A protein surface that mixes greasy and charged side chains poses a chemical problem: a binder has to cover the hydrophobic parts without stripping water from polar groups and leaving them unpartnered. The site considered here, on GrdX from Bacillota, was such a surface, made of helices and a neighbouring loop.

The target sequence, possibly one domain of the protein: MLPVFFGSQGPNPGEGCGRAKGSDPGVEFLAVTNNPAVKEKYPHLNLVRVEGGVEEVFRRARDLVHQGYRLLTHPLASSLKPGRIPFKTVVLTAAPEQAVDLESLELMAAAAEALAKTRPAWALTIPDQVAADYALVDLSIFESALESLRDAP

The starting design, an 89-residue minibinder: SDEEAAERSLKELREYLSDEELEEGLRIALEYEGNMEKSVKATAKYLREMLKKLEEAGFSEDEAEIIVIRAIAFMIIVKRIMRKKRRAQ

This is the structural model for those sequences.
Amino acid sequence: MLPVFFGSQGPNPGEGCGRAKGSDPGVEFLAVTNNPAVKEKYPHLNLVRVEGGVEEVFRRARDLVHQGYRLLTHPLASSLKPGRIPFKTVVLTAAPEQAVDLESLELMAAAAEALAKTRPAWALTIPDQVAADYALVDLSIFESALESLRDAP
Amino acid sequence: SDEEAAERSLKELREYLSDEELEEGLRIALEYEGNMEKSVKATAKYLREMLKKLEEAGFSEDEAEIIVIRAIAFMIIVKRIMRKKRRAQ
């Protein structure tokens, strides 16, 4: 994967924007995602594209946290009891920081543990429409995070 | 179209959720638009209550989660429709 960071050519975040310049040049990020809806709508953003499941998304995000990148989103909402989630997007700082962020390590460890404890929901095959709904929900959470990053103090 | 998708979703969701439950979820989603922290907290409380009610009604944990995800997706589609209407004005 080519983490197209910041890029000095870096995109400015905006609703629906890819890597294009916008009005907020100070907030850049990296997104680890296996979600086809995110990949399709935001092909120009700094994406680490994952082809595997959510376990692989979390593994890649955790590797980045060990390299000094800090989480900007929570990897799982603590109030949800997801079954086996097919799609997930995790947002991190676009560049590594001076030290590994311990809170980010703890969040990734807890997320991985929660995913491992969640019994696969798939005594039933997931219909395509349900998978699309999961993709749409993940996309919406990602978009909300982008808006929050643009508006952060 | 988003309107057609919303109508199909609503027809399906009414088999499991009352109109009041769906309207409450929409109110919460629309009220906290643009504030991720508040939206997550309010949405999470609503979702936990919905999951509990569905499980008490006899749905398995897995079935309840699927119904909730479809309800969330429906709410997202309605928000898109409302944003389009506001921009068109």

All structures were computed, and each change in binding reflects how a structure prediction model rated that variant's interface, with nothing measured.

At the start, the binder's fourth helix made most of the contacts. Its I66, I69, I72, I76 and I77 covered a hydrophobic strip formed by target V130, Y134, L136 and V137. Binder A73 lay against target D133, which formed a salt bridge with binder R70. Each new design was built on the current lead, the best so far, beginning with this one.

The first design combined E61D and A73L and was predicted to impair binding severely. On helix 4, E61 had grazed target K81 and A73 had sat against target D133; now the binder could not be placed with confidence. Leucine may have been too bulky for the alanine's space, though the edits were not tested apart.

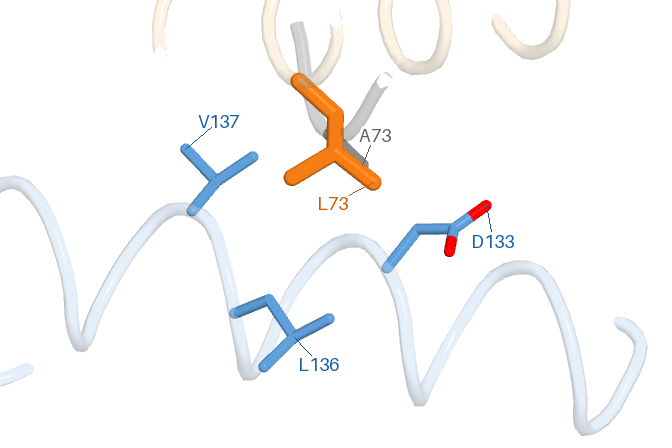
Binder edit A73L, with the old side chain in gray, the new one in orange and target D133, L136 and V137 in blue. Each close-up shows one of several predicted models, with close polar atoms joined by dashes; the discussion ignores those that don't recur across predictions.

L47R with A73R was predicted to be strongly deleterious. L47, on helix 3, had made no stable contact, and the variant had no reliable bound arrangement. An arginine near target D133 looked attractive by charge, but crowding at binder position 73 could explain this result too.

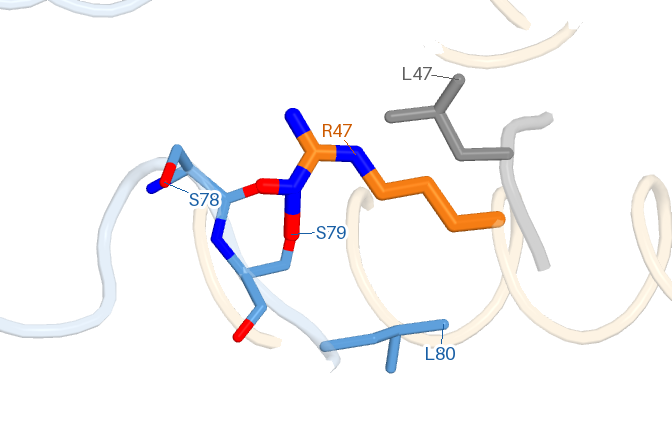
Binder edit L47R beside target S78, S79 and L80.

For M36K and R70Y, the prediction was a large loss of binding, again without a dependable pose. Lysine put a charge where M36, on helix 2, had rested against target S144 and A145, while tyrosine removed the charge that paired with target D133. Either could have been costly, and the starting design remained the current lead.

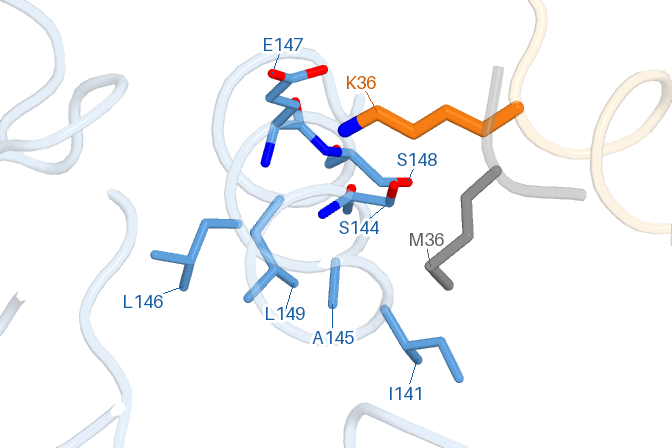
Binder edit M36K, laid onto the earlier pose, with target residues including S144, A145 and S148.

Next came A5R and A44E, which together were predicted to improve binding. Neither alanine had engaged the target steadily. In a shifted pose, R5 reached from helix 1 to form a salt bridge with target D133, and E44 on helix 3 hydrogen-bonded to target S78. The longer side chains seemed to supply polar partners that alanine could not. This design became the current lead.

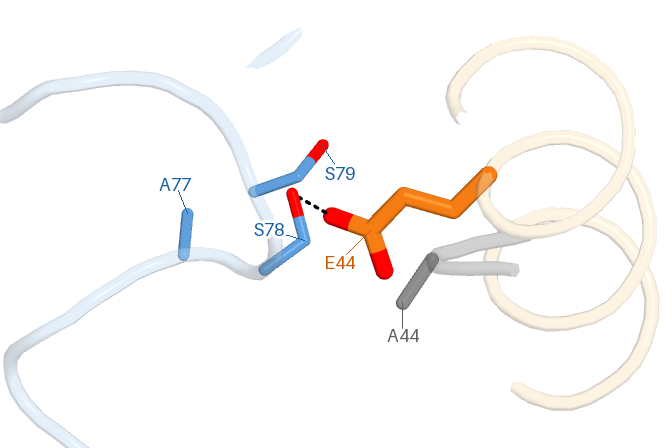
Binder edit A44E near target A77, S78 and S79.

Adding E37S and L47E was predicted to be beneficial. Position 37, on helix 2, had no lasting contact before or after. E47, unlike the leucine, hydrogen-bonded to target S78 and the backbone of S79, plausibly because a carboxylate readily accepts bonds from hydroxyls and backbone amides. Binder E61 also gained a salt bridge to target R84, and binder I69 met target L80. Both edits were carried forward.

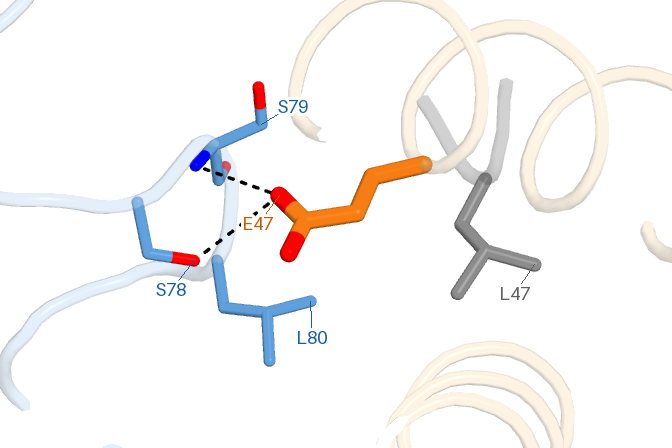
Binder edit L47E with target S78, S79 and L80.

R5Y plus M36L was predicted to be neutral. Y5 traded the salt bridge for hydrogen bonds to target D133 and contact with target L136, perhaps an even exchange. As the pose shifted, L36 kept methionine's contact with target S144 but touched target A145 in place of F5. The current lead stayed.

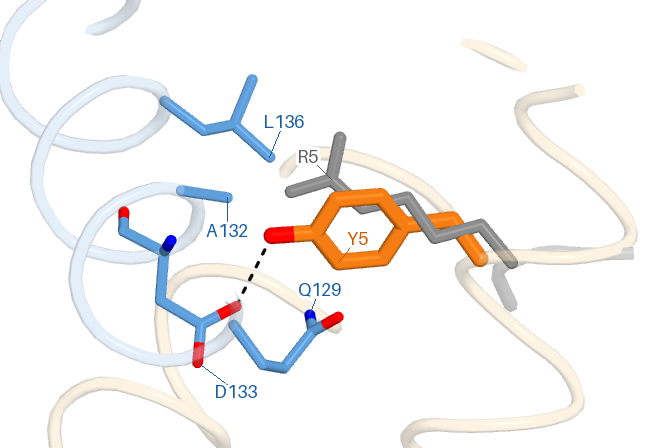
Binder edit R5Y among target Q129, A132, D133 and L136.

The design carrying E44Q and I77V left predicted binding about the same and was not kept. In the current lead, E44 only skimmed the target loop; Q44 leaned on target S78 and bonded to target S79 through its own backbone. The shorter V77 nearly lost touch with target L136. Small gains and losses may have cancelled as the binder shifted.

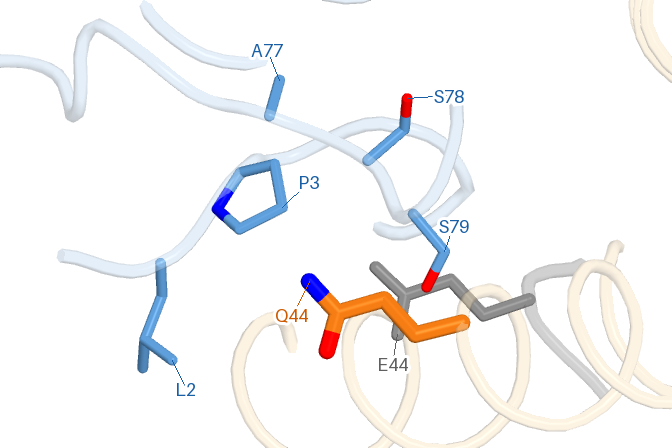
Binder edit E44Q with target residues including A77, S78 and S79.

E44A paired with I77F was predicted to impair binding. A44 replaced a glancing contact with a backbone hydrogen bond to target S79, and F77 lay against target L136 as isoleucine had. The contacts did not explain the loss, although the bulkier ring may have contributed to the accompanying shift in pose.

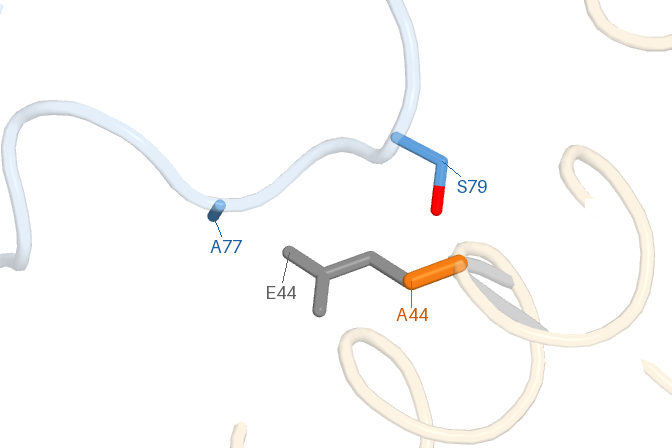
Binder edit E44A near target A77 and S79, with the old binder laid onto the new pose.

When E44A came with D19E, the pair was predicted to be neutral, leaving the current lead in place. Position 19, on helix 2, engaged the target in neither form, and A44 again bonded to target S79 through its backbone. This suggested that the E44 side chain was dispensable, and cast suspicion on I77F in the previous design.

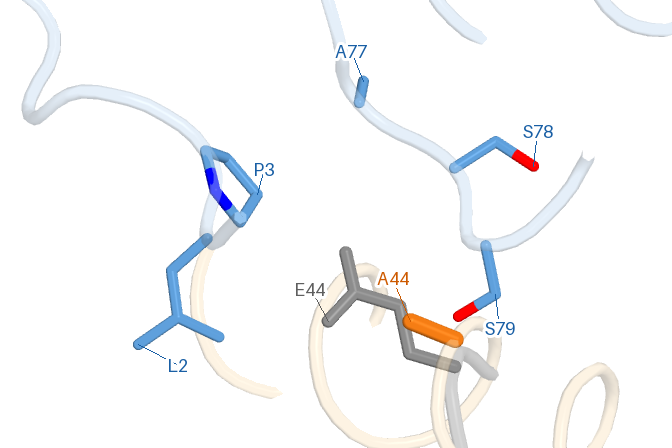
Binder edit E44A with target L2, P3, A77, S78 and S79.

R5A and E47L were predicted to be highly deleterious. A5 gave up the salt bridge to target D133. L47 touched target S78 and L80, but its hydrocarbon side chain could not reproduce glutamate's hydrogen bonds. The pose shifted, and binder E61 parted from target R84. Losing polar anchors probably mattered, though each edit's share was unclear.

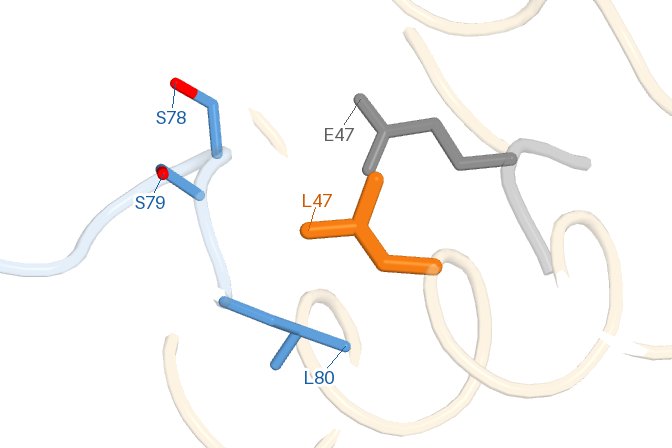
Binder edit E47L beside target S78, S79 and L80.

With I76F and R80Y, both on helix 4, predicted binding fell sharply. I76 had nestled among target L136, V137 and S140; F76 met target V137 and I141 in a different pose. Y80 lay against target L139 and S140, removing a positive charge near target K41. Any relief from that repulsion was apparently outweighed, perhaps because the aromatic rings did not fit the original arrangement.

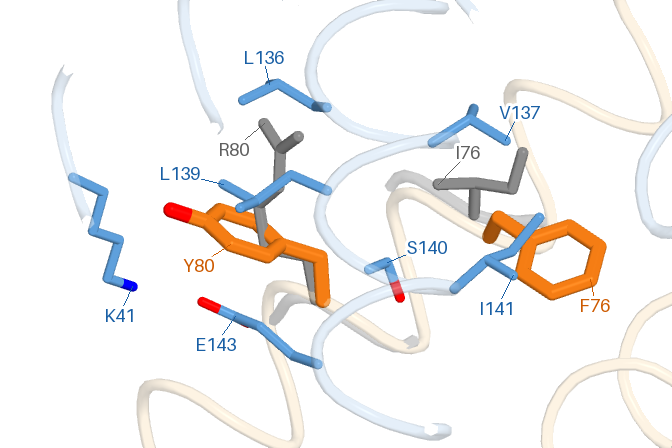
Binder edits R80Y and I76F with target residues including K41, V137, L139 and S140, the old binder laid onto the new pose.

Combining R5Y with E44A was predicted to make little difference, and neither was retained. Y5 again replaced the salt bridge with hydrogen bonding to target D133 and contact with target L136, while the A44 backbone bonded to target S79. Position 5 seemed able to serve that aspartate without a positive charge.

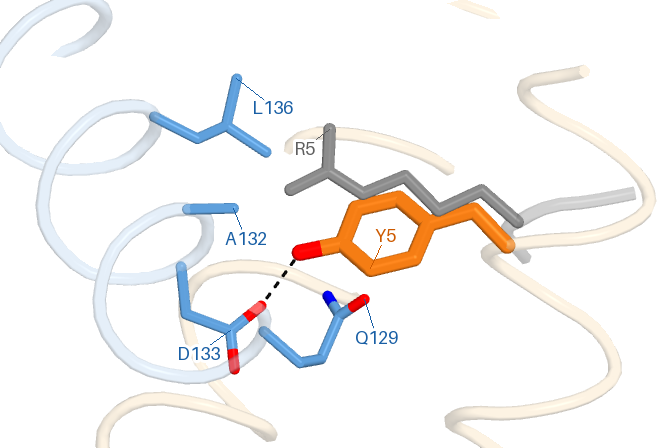
Binder edit R5Y near target Q129, A132, D133 and L136.

E12D with M36L was predicted to be neutral. On helix 1, D12 lost a faint contact with target Q129, while L36 touched target S144 and S148 instead of F5 and S144. Leucine looked like an adequate hydrophobic substitute for methionine, but the current lead was unchanged.

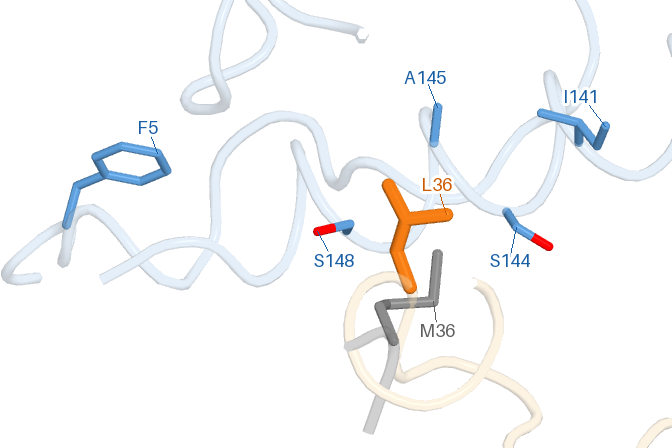
Binder edit M36L among target F5, I141, S144, A145 and S148.

Shortening two glutamates, through E44D and E61D, had no clear predicted effect and was not carried forward. D44 turned a marginal contact into a hydrogen bond with target S79, and D61 kept the salt bridge to target K81 while losing that to target R84. Tolerance of E61D here hinted that A73L had been the trouble in the first design, albeit in a different background.

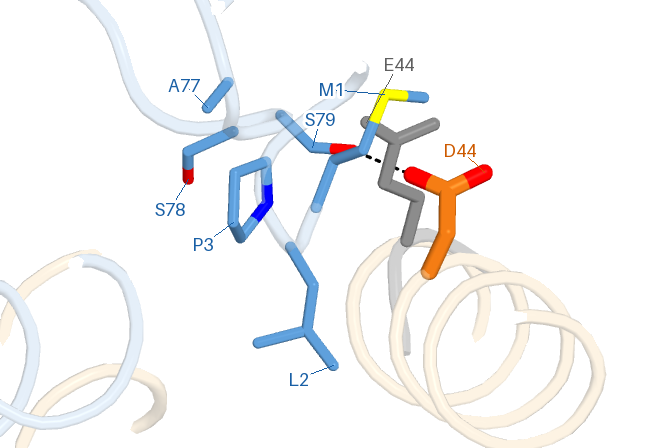
Binder edit E44D with target residues including A77, S78 and S79.

S37R together with A71L was predicted to improve binding. Where serine had found no regular partner, R37 formed a salt bridge with target E147. Position 71, on helix 4, made no steady target contact either way, though leucine may have altered the binder's internal packing. In the shifted pose, binder M36 moved from target S144 to S140 and I141, and binder V40 met target A77. The pair entered the current lead.

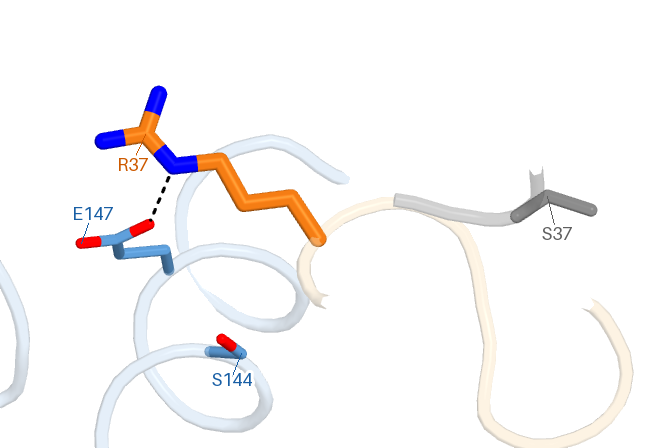
Binder edit S37R near target S144 and E147, with the old binder laid onto the new pose.

A73H and I76Y were predicted to impair binding greatly. Alanine's close fit against target D133 and isoleucine's against target L136, V137 and S140 gave way to a complex that could not be modelled confidently. Larger, more polar rings probably suited this tight, largely hydrophobic patch poorly.

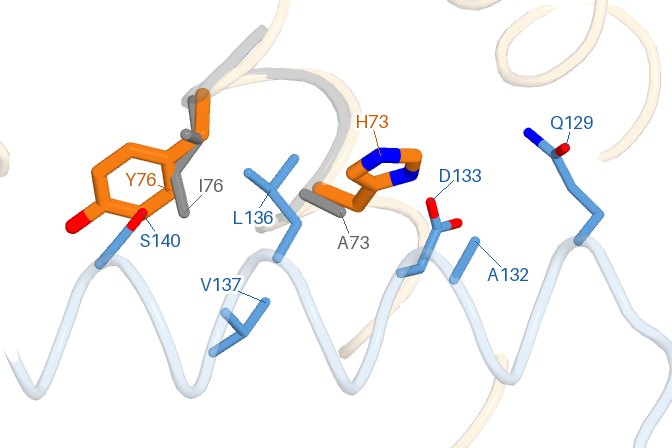
Binder edits I76Y and A73H, laid onto the earlier pose, with target residues including D133, L136, V137 and S140.

The best design overall was therefore the one that added S37R and A71L. Relative to the start it carried A5R, E37R, A44E, L47E and A71L, and it was predicted to bind far better, with a confidently modelled interface.

Its sequence: SDEERAERSLKELREYLSDEELEEGLRIALEYEGNMRKSVKATEKYEREMLKKLEEAGFSEDEAEIIVIRLIAFMIIVKRIMRKKRRAQ

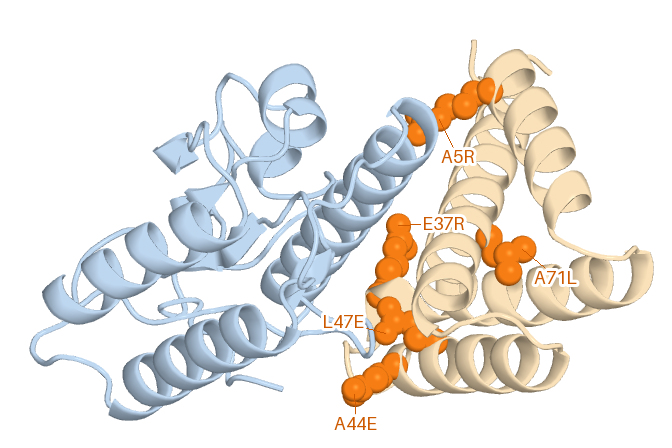
The whole final complex, with the target in pale blue, the binder in pale orange and side chains that differ from the start as orange spheres.

For this target, the predictions favored an aliphatic face on binder helix 4, with I66, I69, I72, I76 and I77 over the hydrophobic strip and a small alanine at 73. Around it, they favored matched polar partners: binder R5 and R70 for target D133, binder E47 for target S78 and S79, binder R37 for target E147, and binder E61, D62 and E65 for target K81 and R84. Binder position 44 was permissive, 5 accepted tyrosine, and 36 accepted leucine.

Because the edits came in pairs, the warnings remained inferences. The predictions argued against enlarging binder position 73, putting aromatic rings at 76 or 77, and removing the side chains that partnered target D133 and the serine loop.